Mutations in a nanobody designed against a bacterial ferredoxin

The target was a bacterial ferredoxin: MQEQLVKISEKMFECQRVCNECFDACLKEDNVQMMAECIRLDRECADICAFASTAITRESALSTDLISLCATICQACGKECEKHEHDHCQRCAKVCLECAELCRNYA

The starting nanobody, numbered sequentially along its chain, was: QLQLVESGGGLVQAGGSLRLSCTASGSTYGMGWFRQGPGKEREFVAYIYVKTGMTYYADSVKGRFTISRDNAKNTLYLQMNSLKSEDTAVYYCAAFVEEGGEYYLVWGKGTRVTVSS

All structures and binding outcomes described here were predicted by computer rather than measured.

The first design carried Y49S, replacing a binder tyrosine that lay against target E44 and D47 and hydrogen bonded to D47. Predicted binding was improved, and this became the running best. S49 hydrogen bonded to target E44 instead, suggesting that a small hydroxyl side chain suited this acidic patch better than a bulky ring.

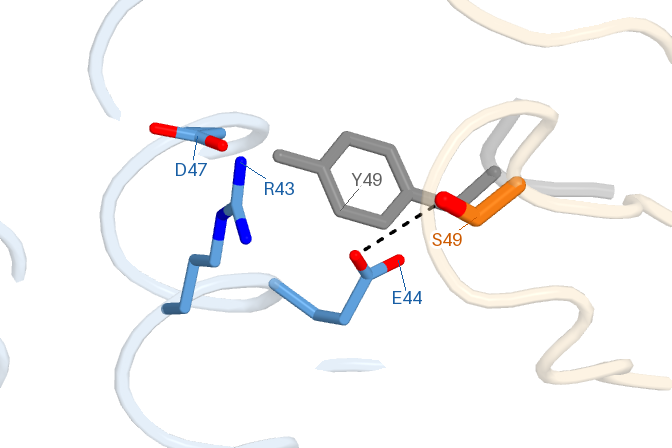
Y49S near target R43, E44 and D47, with the old side chain gray, the new one orange and target residues blue. Each close-up shows one of several predicted models, with close polar atoms joined by dashes; a bond that most other predictions lack is treated as absent in the text.

F96M+Y104D changed a phenylalanine that contacted target I48, F51, L66 and L69, and a tyrosine that only grazed target F51. Computed binding went up, and both mutations were kept. M96 touched only target F51, D104 brushed target L62, and binder Y56 reached target A76. These contacts did not explain the gain or show which mutation supplied it.

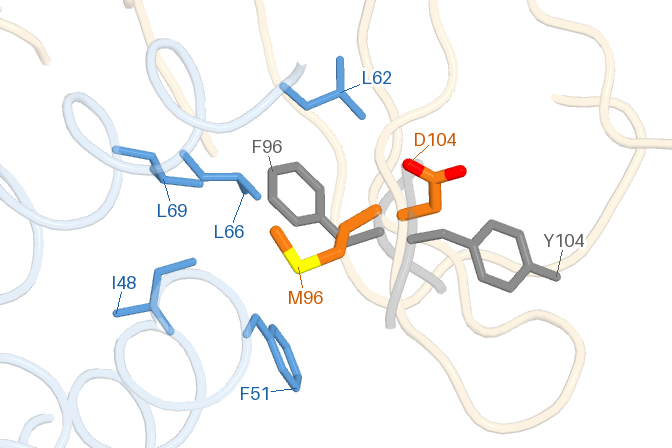
F96M+Y104D with target I48, F51, L62, L66 and L69.

S49R+Y56E replaced the serine bonded to target E44 and a tyrosine that also hydrogen bonded to E44 while resting on target L41, I73 and A76. The pair was predicted to be very damaging and was discarded. The nanobody could no longer be placed reliably. Crowding by arginine or a negative charge on a largely hydrophobic patch could have been responsible.

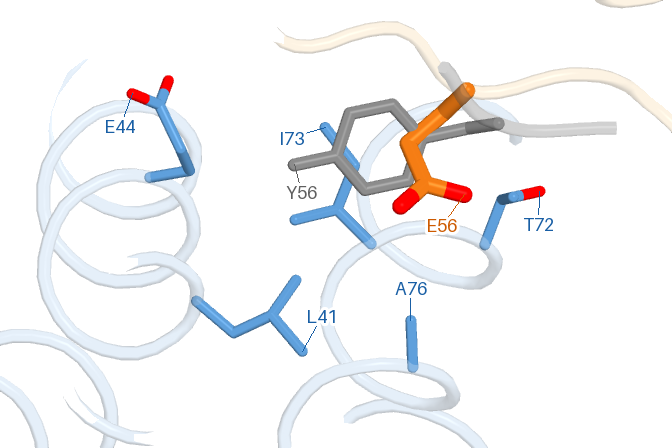
Y56E with target L41, E44, T72, I73 and A76.

In Y29N+Y47V, the first tyrosine had hydrogen bonded to target D47 and the second had covered target L69 and I73. Computed binding fell far below the running best. No dependable binding geometry emerged, and the effects of the two mutations could not be separated.

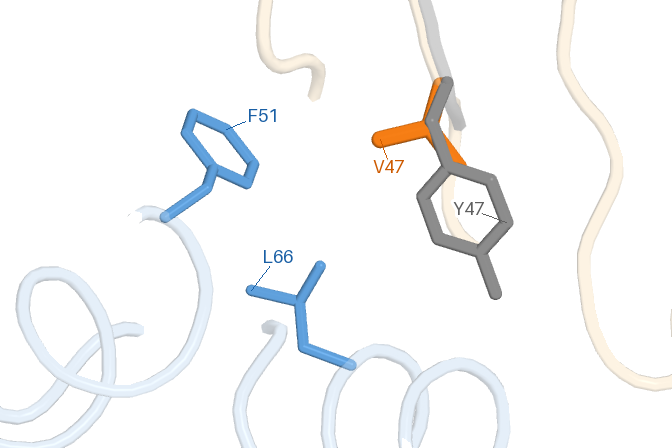
Y47V near target F51 and L66, with the old binder overlaid on the new pose.

Y47T alone exchanged the ring over target L69 and I73 for a small polar side chain. Predicted binding was greatly reduced, so Y47 stayed. The nanobody's position was uncertain, but threonine was probably too short to cover this hydrophobic surface.

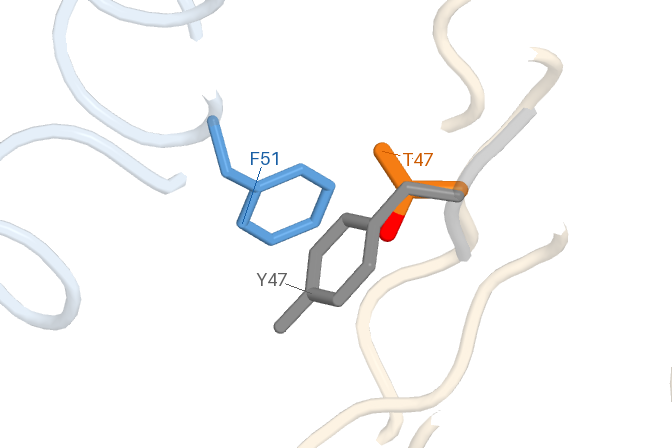
Y47T near target F51, with the old binder overlaid on the new pose.

Y29I removed the tyrosine that hydrogen bonded to target D47. It was predicted to be advantageous and joined the running best. I29 made no consistent target contact, but binder Y103 now leaned on target D47 and hydrogen bonded to it. The benefit may have been indirect, with Y103 taking over from Y29.

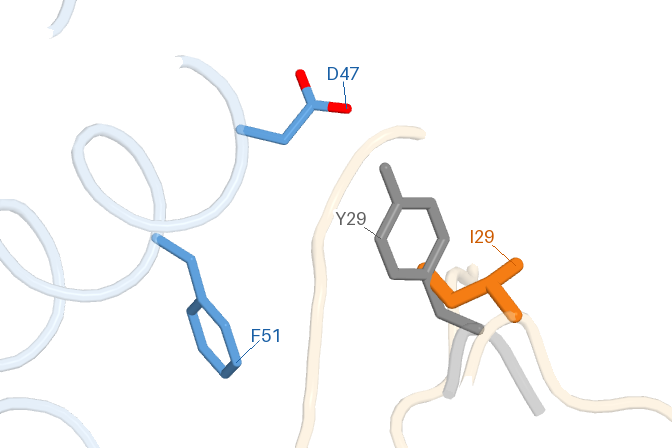
Y29I with target D47 and F51.

M96R put a positive charge where methionine had touched target F51. Computed binding went down sharply, and M96 was retained. R96 contacted target I48 and F51, while target D47 lost its salt bridge to binder K51 and its hydrogen bond to binder Y103. Burying a charge among hydrophobic residues probably cost more than the added contact returned.

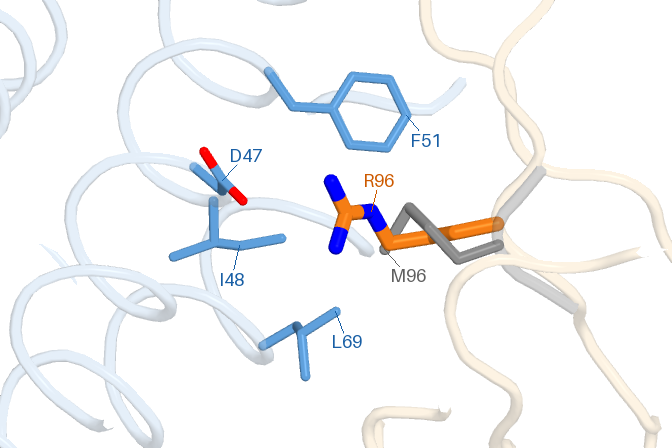
M96R with target D47, I48, F51 and L69.

S49I+Y56W removed the hydroxyls bonded to target E44 and enlarged the ring lying on target L41, E44, I73 and A76. Predicted binding was far weaker, and neither mutation was kept. The model found no convincing arrangement for the complex. Lost hydrogen bonds or excess bulk at either position were plausible causes.

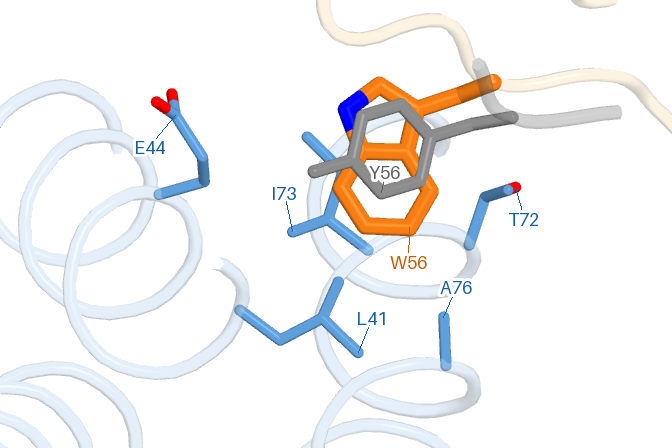
Y56W with target L41, E44, T72, I73 and A76.

Y47I substituted a branched hydrophobic residue for the tyrosine, which at this stage rested on target L69. It was predicted to be severely damaging and was dropped. The binding geometry was again unresolved. Together with the threonine result, this suggested that the position needed the ring's size or shape, beyond hydrophobicity alone.

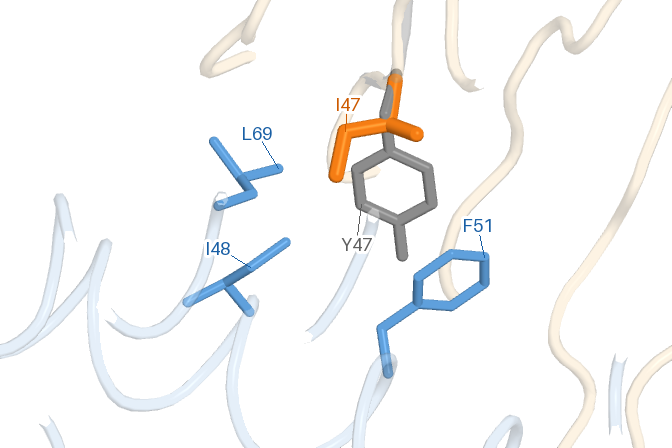
Y47I near target I48, F51 and L69, with the old binder overlaid on the new pose.

D104Y restored the original tyrosine in place of an aspartate that lightly touched target F51 and L62. Computed binding dropped steeply, so D104 remained. Y104 grazed target F51, binder L105 reached target L66, and binder Y103 lost its hydrogen bond to target D47. The reversal suggested that D104 had contributed to the gain from F96M+Y104D, perhaps by influencing the shape of its loop.

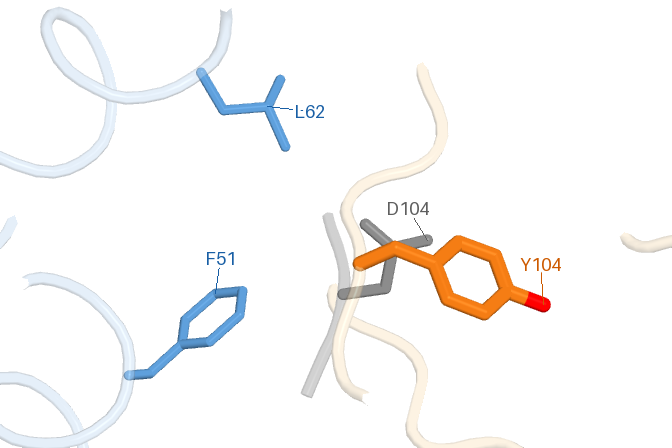
D104Y with target F51 and L62.

D104E lengthened the same aspartate, at the edge of target F51 and L62, without altering its charge. Predicted binding was reduced, and the running best stood. E104 brushed only target F51, while binder K51 and M54 lost their packing against target R43 and R40, respectively. Negative charge alone apparently did not account for the preference for aspartate.

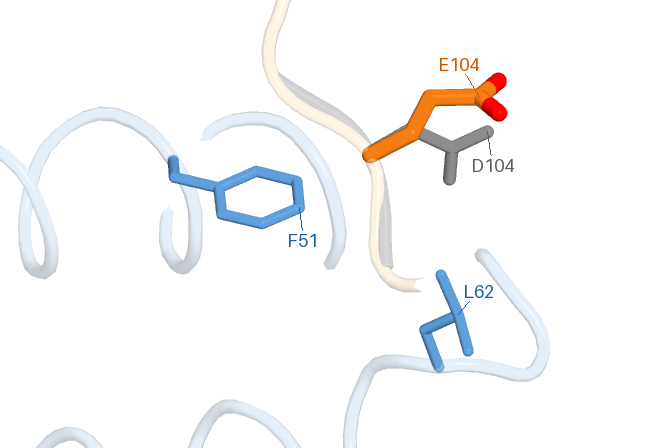
D104E with target F51 and L62.

T52W introduced a large ring where threonine had contacted target E44. The mutation was predicted to be tolerated, with little net effect, and was not carried forward. W52 lay against target R40 and E44, but binder K51 lost its interactions with target R43 and D47. These gains and losses may have cancelled.

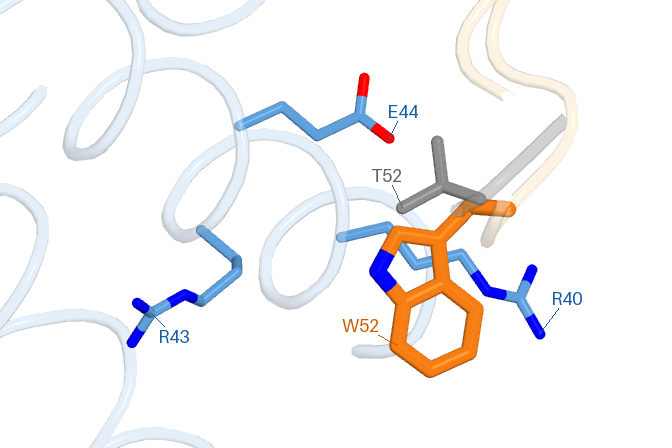
T52W with target R40, R43 and E44.

Y56T shortened the residue that spanned target L41, E44, I73 and A76 and hydrogen bonded to E44. A large fall in computed binding followed, and Y56 was kept. The nanobody had no well-defined placement. Threonine retained a hydroxyl but presumably could neither reach as far nor cover the hydrophobic patch.

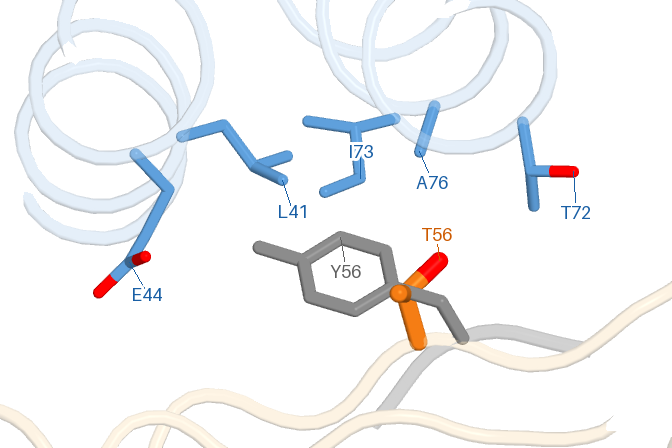
Y56T with target L41, E44, T72, I73 and A76.

K51D reversed the charge of a lysine that formed a salt bridge with target D47 while lying against the like-charged target R43. Predicted binding was essentially unchanged, and K51 stayed. D51 formed a salt bridge with target R43 but sat near the acidic target E44. Either charge seemed to meet both attraction and repulsion here.

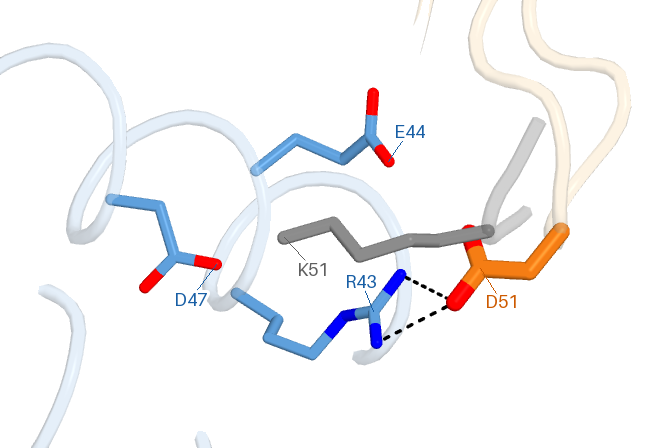
K51D with target R43, E44 and D47.

E102R+D104F replaced a glutamate salt-bridged to target R58 and the aspartate that skimmed target F51 and L62. Computed binding went down, and the pair was set aside. R102 only grazed target R58 and E59, F104 had no lasting contact, and binder K51 and Y103 disengaged from target D47. Losing the R58 salt bridge, losing D104, or both could explain the decline.

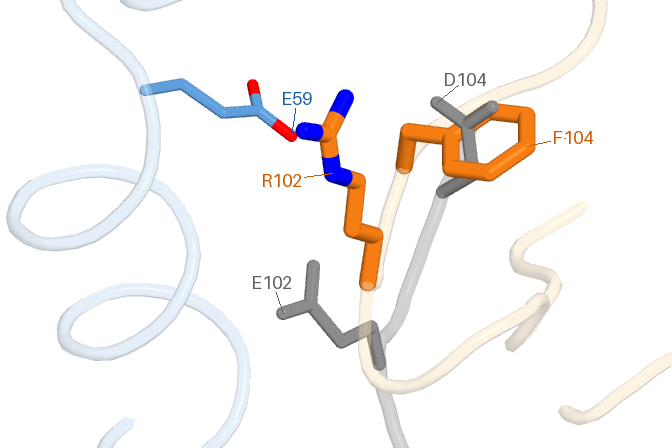
E102R+D104F near target E59, with the old binder overlaid on the new pose.

M54N placed a short amide where methionine had stretched across target E37, R40 and L41. Predicted binding was much reduced, and M54 was retained. N54 made only faint contact with those residues and target E44, and binder Y103 lost its hydrogen bond to target D47. Methionine's long nonpolar chain probably fitted better against the leucine and the hydrocarbon parts of its charged neighbours.

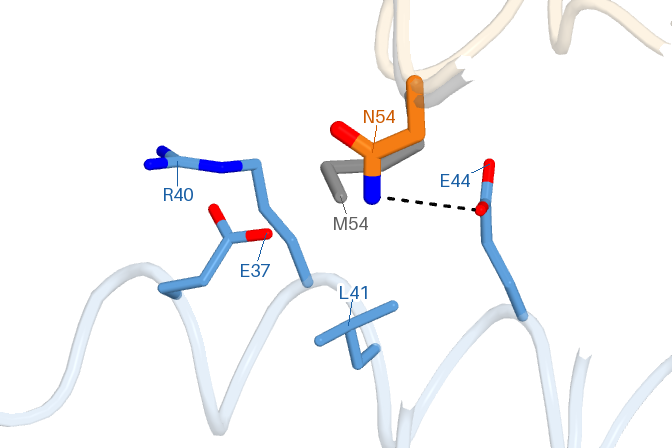
M54N with target E37, R40, L41 and E44.

The best design overall was Y29I+Y49S+F96M+Y104D, with a confidently modelled interface and predicted binding far better than at the start. Its sequence was: QLQLVESGGGLVQAGGSLRLSCTASGSTIGMGWFRQGPGKEREFVAYISVKTGMTYYADSVKGRFTISRDNAKNTLYLQMNSLKSEDTAVYYCAAMVEEGGEYDLVWGKGTRVTVSS

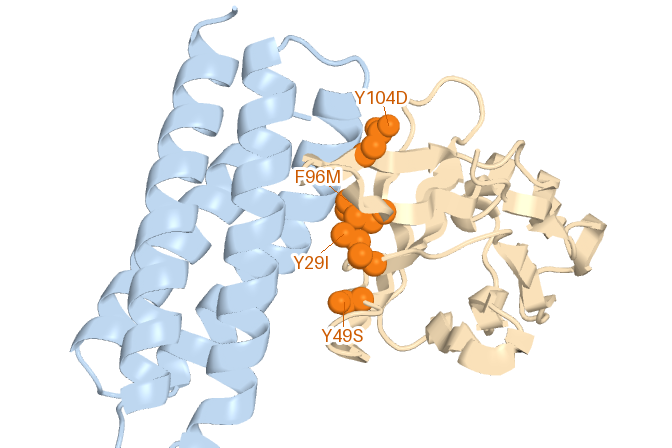
The final complex, with the target pale blue, the binder pale orange and the side chains of Y29I+Y49S+F96M+Y104D as orange spheres.

The predictions favored large side chains over the hydrophobic parts of the target's helices: binder Y47 on target L69, binder Y56 on target L41, I73 and A76, and binder M54 beside target L41. They preferred methionine to arginine at binder position 96, against target F51. At the acidic patch, they favored hydroxyl groups, with binder S49 and Y56 bonding to target E44 and binder Y103 to target D47. Isoleucine at binder position 29 and aspartate at 104 were preferred despite making little direct contact.

The modelled interface also included salt bridges from binder R42 and E102 to target D65 and R58, and packing by binder F34, F44, L105 and W107 along the target helix from L62 to T72, though none of these was tested alone. Binder positions 51 and 52 accepted a charge reversal and a large ring, respectively. The predictions argued against shrinking binder Y47, M54 or Y56, placing a positive charge at 96, replacing D104, or putting bulkier or charged residues at 49 and 56 together.